# Designing a minibinder against a bacterial EthD domain-containing protein

The site on this bacterial EthD domain-containing protein poses a problem of mixed chemistry. Nonpolar side chains from its strands and helices lie beside glutamines, a glutamate and a loop with backbone groups available for hydrogen bonding. A binder has to cover the greasy surface without stranding the polar groups away from water or a partner. All structures and binding outcomes here are computed predictions, not laboratory measurements.

Target sequence: MIKLSVLYPNGDGITFDHDYYVQTHMPLVQDRLGDALKGVGVDRGVGGVGPGEPPAFVAAGHLMFDSVEDFQTSFGPHAAEIQGDVPNFTNATPTVVVNEVLV

Starting binder, 72 residues: MEELLRRLDEIYERSKNKKEFKREAYRVMEEALEELEREIEESEDKDEVRLKAIEIQFIGYNVIAQRAKLKQ

Predicted complex (target, then binder):
């Protein structure tokens, strides 16, 4: 099983609309990816480790698939539309990580 | 990826407006992805090439969308 994590960095001038992300963007993603999408997680950044430490990421999205191929074939046809929606909720450029799920 | 982003920068600077920028930038994206699709067919490690295509789609289309927001 593969997990794609989309991490939106915190920083000066970074804006993020969590309500839009949860209520509009992620439903769009789920609709377009359909049955290929095996799991979803959405996070709000709360803090870092240490007193008063801000979160490194203001938000994160996690998308689970059976394989890299299943993600690519489901996402590819919708990539422009899905990524075209990103300015509606953030000016951040995400860090994207693709992991194998071990547990 | 650096070459793709460099091409997108050049298109951004040359384009007269948002519509022209998006048209030319999407054309460049399509060319890059078509080439990777052919590479996937020929590769022994298809998933390595698929990850390159995914990176281009996530970063490239995001850059296009963010820069289009700034263009007249």
């Amino acid at each position: 099983m593969i997990k794609l994590s989309v991490l939106y960095p915190n920083g000066d001038g970074i804006t993020f609309d969590h309500d839009y992300y949860v209520q509009t963007h992620m439903p769009l993603v789920q609709d377009r990816l359909g049955d290929a999408l095996k799991g979803v997680g959405v996070d709000r950044g709360v803090g870092g480790v240490g007193p008063g430490e801000p979160p490194a990421f203001v938000a994160a999205g996690h998308l689970m698939f059976d394989s890299v191929e299943d993600f690519q074939t489901s996402f590819g046809p919708h990539a422009a539309e899905i990524q075209g929606d990103v300015p509606n909720f953030t000016n951040a450029t995400p860090t994207v990580v693709v992991n194998e799920v071990l547990v | 990826m650096e070459e793709l982003l460099r091409r997108l920068d050049e298109i951004y600077e040359r384009s007269k407006n948002k519509k022209e920028f998006k048209r030319e930038a999407y054309r460049v994206m399509e060319e890059a992805l078509e080439e990777l699709e052919r590479e996937i067919e020929e590769s022994e490690d298809k998933d390595e090439v698929r990850l390159k295509a995914i990176e281009i789609q996530f970063i490239g289309y995001n850059v296009i969308a963010q820069r289009a927001k700034l263009k007249q």

The starting binder meets the target with its third helix, from D47 to K69. Target residues are always labelled as such, and all others belong to the binder. Each variant is made from the best design so far and compared with it, and edits are carried forward only where stated.

Variant 1. Q66I replaces a glutamine late in helix 3 that lies against target P87 and N91 and hydrogen bonds to the backbone of target T90. The variant scores far below the starting design. It cannot be placed on the target with confidence, so its contacts are unknown. Isoleucine's side chain cannot hydrogen bond, which may cost the helix its anchor on the loop.

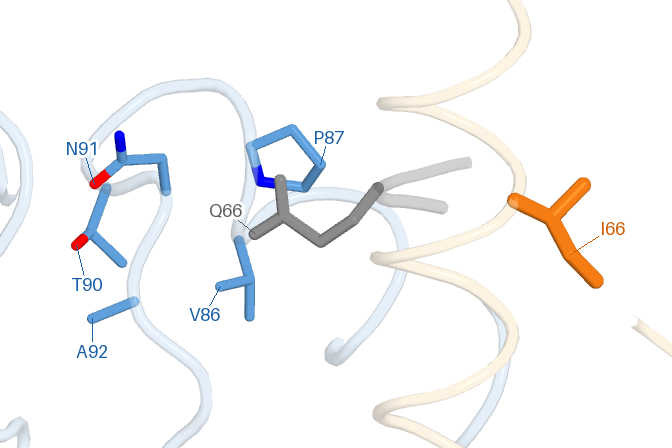
Q66I laid onto the earlier design's pose, with the old side chain gray, the new one orange and target V86, P87, T90, N91 and A92 blue. Only one of the repeated predictions is pictured each time, with dashes for its possible hydrogen bonds; the discussion ignores those that don't recur across predictions.

Variant 2. R50Y changes an arginine early in helix 3 that touches target V68, forms a salt bridge with target E69 and hydrogen bonds to target Q72. The result is about level with the start. Tyrosine reaches the same residues and hydrogen bonds to target E69, which probably compensates for the lost charge pair.

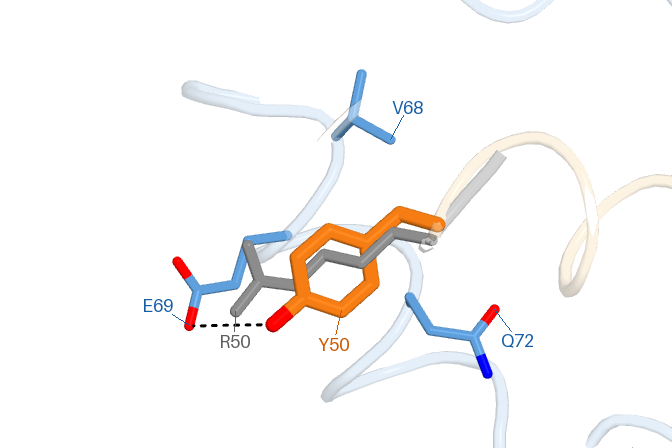
R50Y beside target V68, E69 and Q72.

Variant 3. E37L alters a helix 2 residue that grazes target Q72, while R50H replaces the arginine on target V68, E69 and Q72. Together they score below the start. L37 remains marginal, and H50 keeps the bond to target Q72, which A53 now touches. The salt bridge goes, however, and both H50 and D47 lose target V68, possibly loosening this end of the helix.

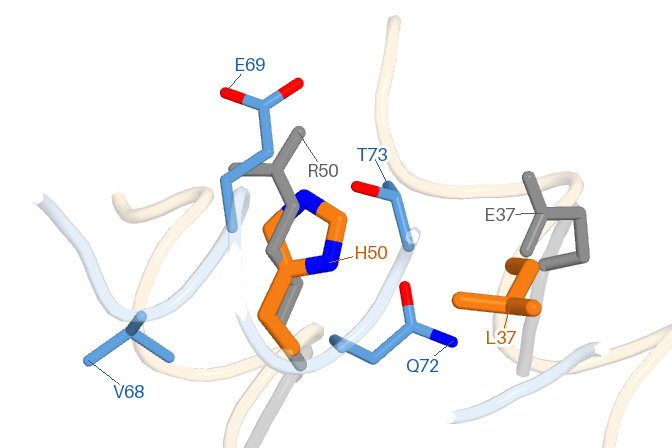
R50H and E37L with target V68, E69, Q72 and T73.

Variant 4. R50N shortens the partner of target E69, and Q57Y enlarges a residue midway along helix 3 that rests on target F75 and A79. This pair scores far below the start. Y57 spreads onto target F71, Q72 and G76, and I54 reaches the target's strands, but N50 loses target E69. The backbone hydrogen bond to target Q83 moves from F58 to Y57, suggesting that the added contacts come with a less favorable seating of the helix.

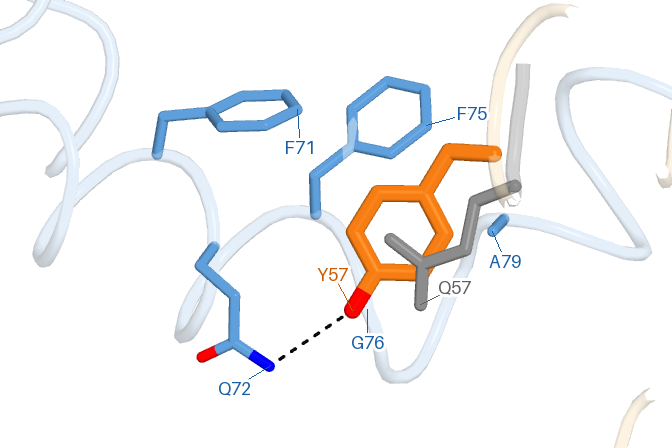
Q57Y among target F71, Q72, F75, G76 and A79.

Variant 5. Q66E puts an acid in place of the amide that meets target P87, N91 and the backbone of T90. It scores below the starting design. Only the contact with target P87 survives. Glutamate has nearly the shape of glutamine but cannot donate a hydrogen bond, so the loop appears to favor a donor, a reading that also fits Q66I.

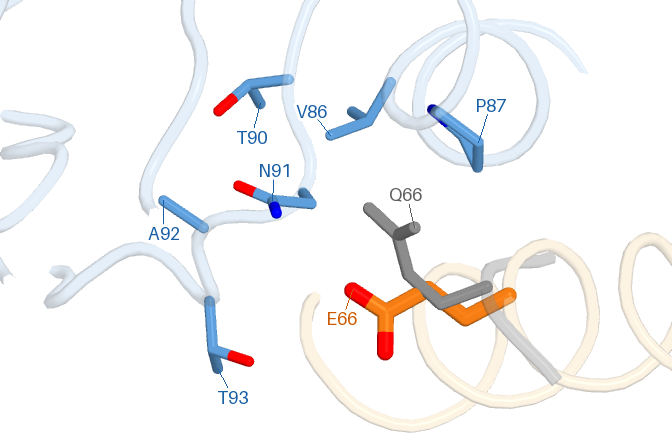
Q66E beside target P87, T90, N91 and their neighbors.

Variant 6. Y61A removes a helix 3 ring that covers target A79, A80 and Q83. The design scores below the start. Alanine reaches only target Q83, and F58 loses target F71. Y26 comes into contact with target A80, but apparently does not make up for the broad cover that the ring gives those small side chains.

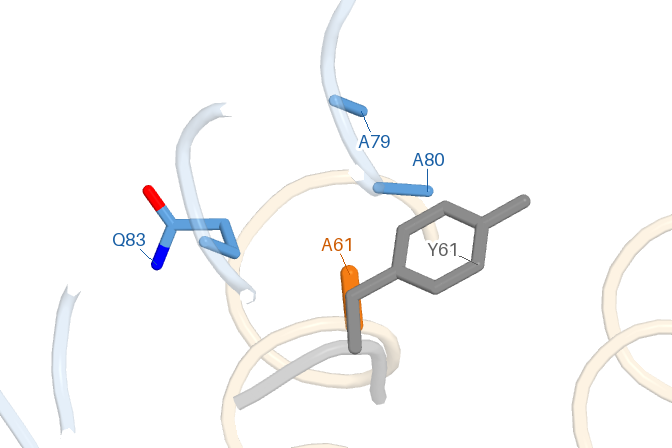
Y61A facing target A79, A80 and Q83.

Variant 7. In helix 3, L51V trims a leucine on target V68 and V98, and Q57H replaces the glutamine on target F75 and A79. The combination scores far below the start. Both positions keep their partners, and H57 adds target G76. Elsewhere there are gains, while D47 loses target V68 and F58 no longer presses against target Q83. These mixed changes do not explain so large a drop.

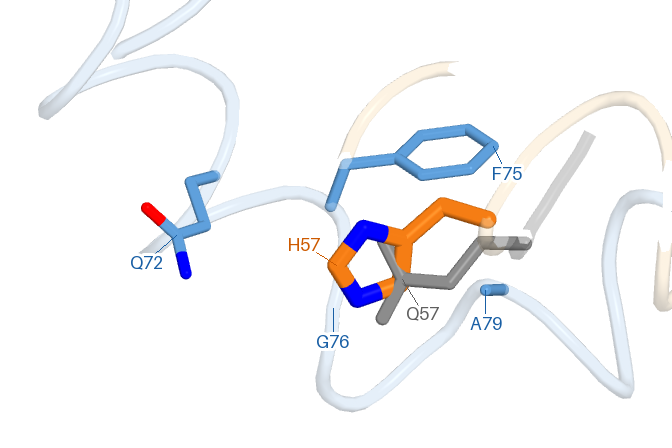
Q57H with target Q72, F75, G76 and A79.

Variant 8. F58N changes the center of helix 3, where phenylalanine nestles among target L4, V6, F71, F75, Q83 and V96. It scores far below the starting design. Asparagine retains target F75 and V96, and both it and N62 hydrogen bond to target Q83. The likely cost is leaving a largely nonpolar pocket underfilled, with a polar amide inside it.

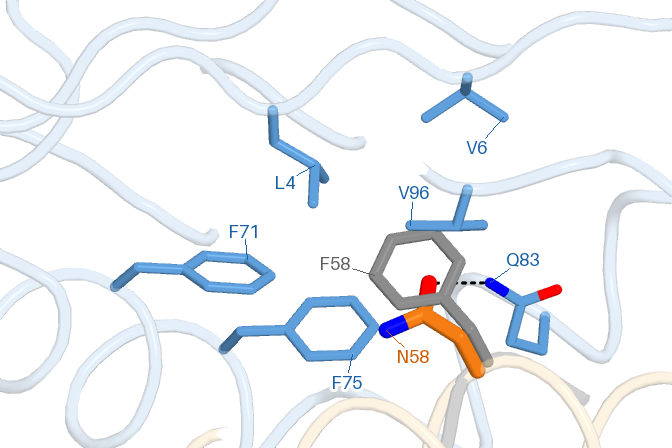
F58N among target L4, V6, F71, F75, Q83 and V96.

Variant 9. Y26M and I40E both lie in helix 2, where Y26 has no consistent target contact and I40 only brushes target Q72. This variant scores above the start and becomes the best design so far, carrying both edits forward. E40 hydrogen bonds to target Q72, and M26 skims target A80. A polar partner for that glutamine is a plausible source of the gain, though neither edit is tested alone.

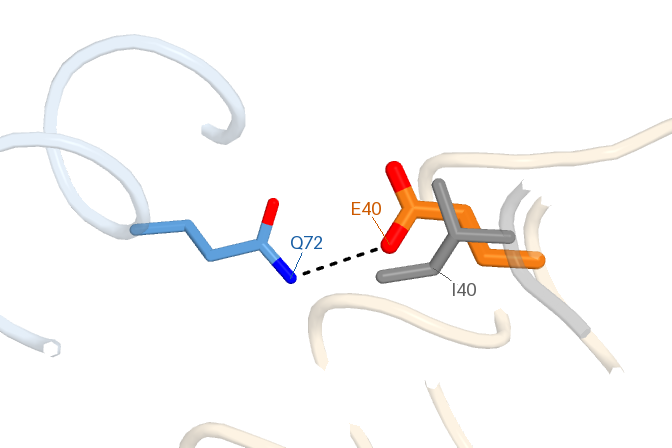
I40E beside target Q72.

Variant 10. N62D changes a helix 3 residue in faint contact with target Q83, V86, A92, T93 and P94, and K69R replaces a lysine bonded to the backbone of target P87. The pair scores about the same as the best design so far. D62 settles on target V86, while R69 keeps the backbone bond and adds a hydrogen bond to target N88. Q66 loses target N91, so gains and losses may cancel.

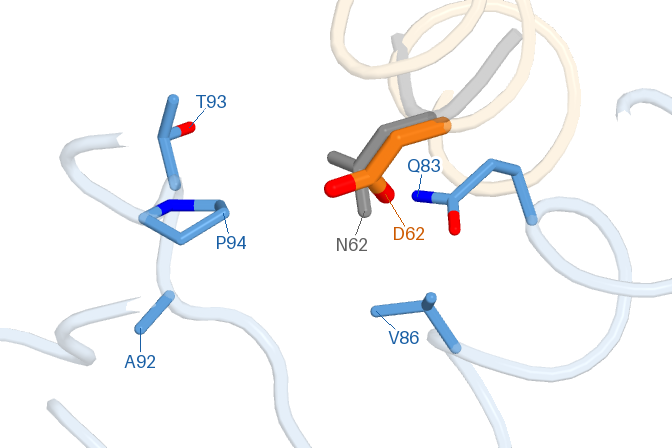
N62D with target Q83, V86, A92, T93 and P94.

Variant 11. R50Y again replaces the arginine paired with target E69, now alongside I54V, which shortens a helix 3 residue on target F71. The result scores far below the best design so far. Y50 hydrogen bonds to target E69 and V54 still touches target F71, but E40 loses target Q72 and D47 loses target V68. Since R50Y alone is neutral in the starting design, suspicion falls on I54V, although tyrosine may also sit poorly with the newer E40.

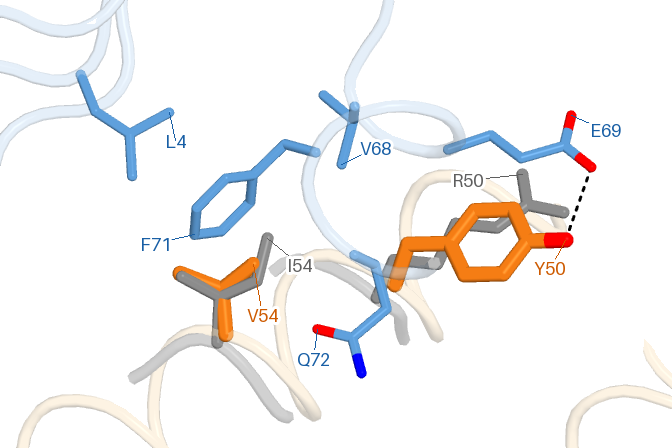
R50Y and I54V with target L4, V68, E69, F71 and Q72.

Variant 12. F58I puts a branched aliphatic side chain in place of the ring among target L4, V6, F71, F75, Q83 and V96. It scores above the best design so far and is kept. Isoleucine gives up target V6 and F71 but holds the others, and neighboring I59 now reaches target T93 and P94, while Q57 leaves target F75. A smaller residue that remains hydrophobic may let the helix settle closer to the loop.

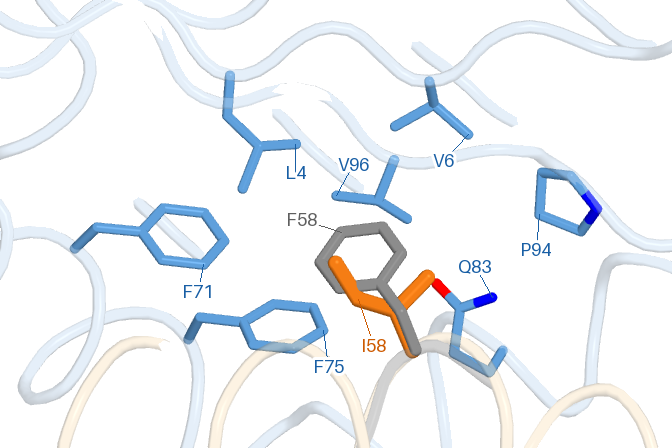
F58I among target L4, V6, F71, F75, Q83, P94 and V96.

Variant 13. I54V trims the residue now touching target F71 and Q72, and A65L enlarges a helix 3 alanine set against target G84 and P87. Together they score far below the best design so far. V54 keeps only target F71 and L65 only target G84, while Q66 loses target P87 and its bond to target T90. Leucine may wedge the helix away from the loop, but the valine could share the blame.

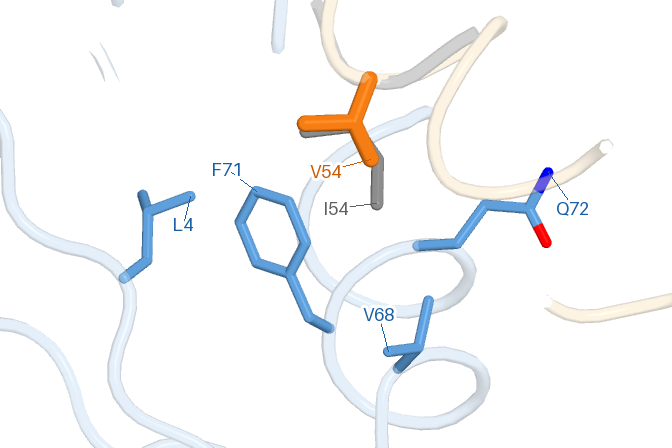
I54V near target L4, V68, F71 and Q72.

Variant 14. R50A strips the side chain spanning target V68, E69 and Q72, and I58V shortens the one on target L4, F75, Q83 and V96. This design scores far below the best so far. A50 touches only target V68, V58 no longer reaches target L4, and I59 leaves the loop. Lost polar bonds and a less well filled pocket probably both contribute.

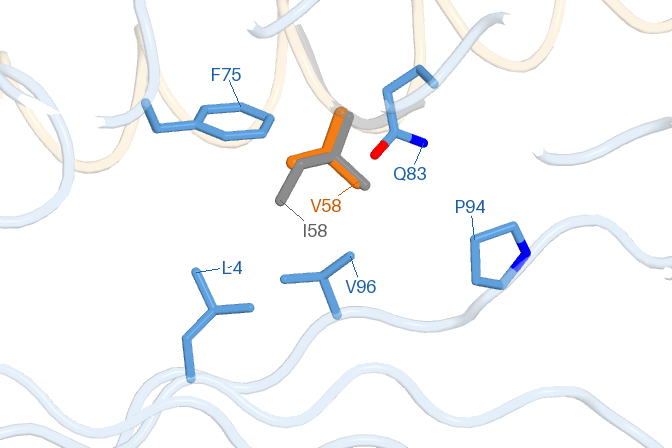
I58V with target L4, F75, Q83, P94 and V96.

Variant 15. E40S shortens the helix 2 partner of target Q72, while Y61W enlarges the ring over target A79, A80 and Q83. The variant scores below the best design so far. Tryptophan covers the same residues, and serine makes no lasting contact. The missing hydrogen bond is the simplest explanation, though a cost from the larger ring cannot be excluded.

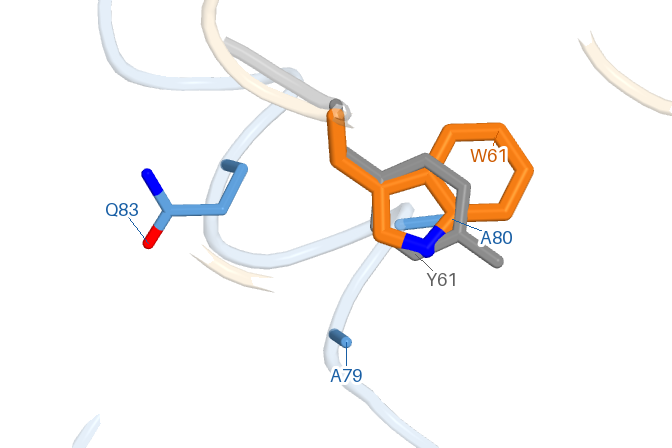
Y61W facing target A79, A80 and Q83.

Variant 16. Q57M replaces the glutamine on target A79, and I58R replaces the isoleucine among target L4, F75, Q83 and V96. The two score far below the best design so far. No reliable bound arrangement is predicted. Burying a long, charged side chain in the nonpolar pocket is a likely cause, but methionine's part is unknown.

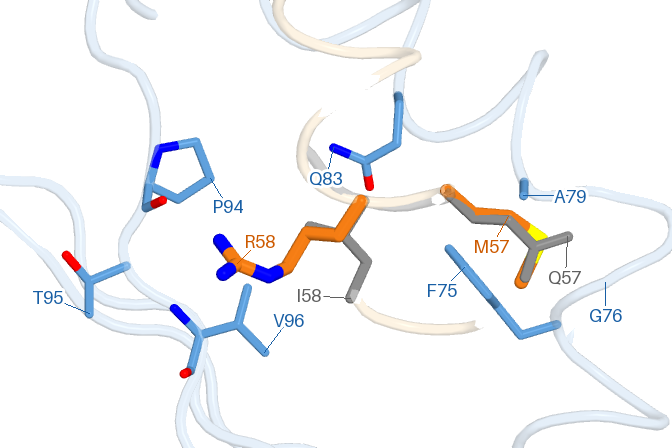
I58R and Q57M laid onto the earlier design's pose, near target F75, A79, Q83 and V96.

Variant 17. R50L exchanges the arginine bonded to target E69 and Q72, and I54A cuts back the isoleucine on target F71 and Q72. This combination scores below the best design so far. Leucine keeps the arginine's neighbors without its polar bonds, A54 retains target F71, and I58 loses target L4. These losses may account for the drop. It is milder than in either I54V pair, so size at position 54 alone does not explain the outcomes.

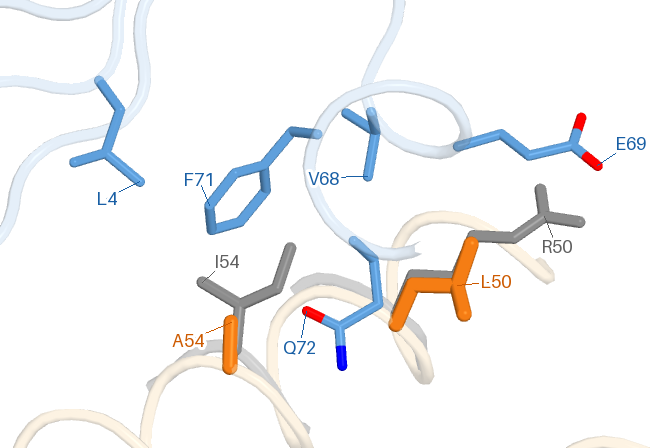
R50L and I54A with target L4, V68, E69, F71 and Q72.

Variant 18. In helix 3, A53I enlarges a residue just within reach of target Q72, and N62T replaces an asparagine now resting on target P94. The pair scores above the best design so far, and both edits are kept. I53 stays peripheral, while T62 touches target V86 and P94 and hydrogen bonds to target Q83. Q66 gains bonds to target T93 and the backbone of target A92. This network may outweigh the loss of I59's loop contacts and I58's backbone bond to target Q83, though neither edit can be credited alone.

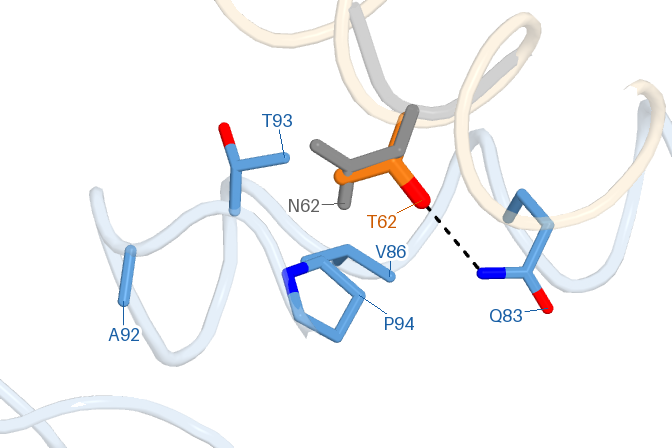
N62T with target Q83, V86, A92, T93 and P94.

Variant 19. I53D places an acid where isoleucine grazes target Q72, and Q57Y replaces the glutamine on target A79. The result scores far below the best design so far. D53 hydrogen bonds to target Q72 and Y57 lies across target F71, F75, G76 and A79, but I58 loses target L4 and Q83. As in variant 4, I54 gains contacts with the strands, hinting that a ring at position 57 shifts the helix.

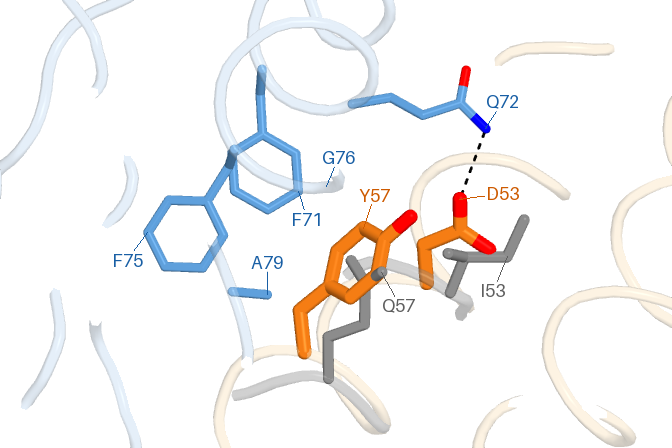
Q57Y and I53D with target F71, Q72, F75, G76 and A79.

The best design overall is variant 18, which carries Y26M, I40E, A53I, F58I and N62T. It scores far above the start, and its interface is predicted with confidence.

Final binder: MEELLRRLDEIYERSKNKKEFKREAMRVMEEALEELEREEEESEDKDEVRLKIIEIQIIGYTVIAQRAKLKQ

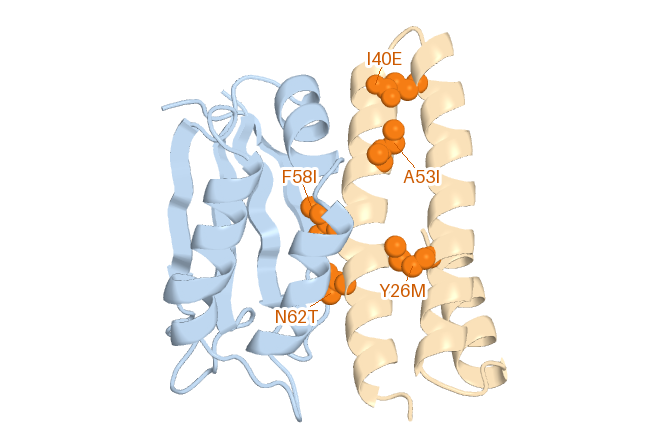
The whole final complex, with the target pale blue, the binder pale orange and side chains that differ from the start as orange spheres.

The predictions favor a helix with a hydrophobic center and polar anchors toward both ends. Position 58 needs a nonpolar side chain against target L4, F75 and V96, with isoleucine preferred to phenylalanine. L51 and I54 extend that surface, and an aromatic ring at 61 covers target A79 and A80. At one end, glutamine at 66 hydrogen bonds to the target's loop. At the other, position 50 suits a long side chain able to bond to target E69, either arginine or, in the starting design, tyrosine. Glutamate at 40 and threonine at 62 supply partners for target Q72 and Q83, although the support for each comes from paired edits.

The predictions disfavor asparagine at 58, alanine at 61 and side chains at 66 that cannot donate a hydrogen bond. With less certainty, because the edits come in pairs, they also disfavor rings at 57, valine or arginine at 58, shorter residues at 50 and 54, and bulk at 65. Added contacts seem to help only when the central packing and the hydrogen bonds to the loop stay in place.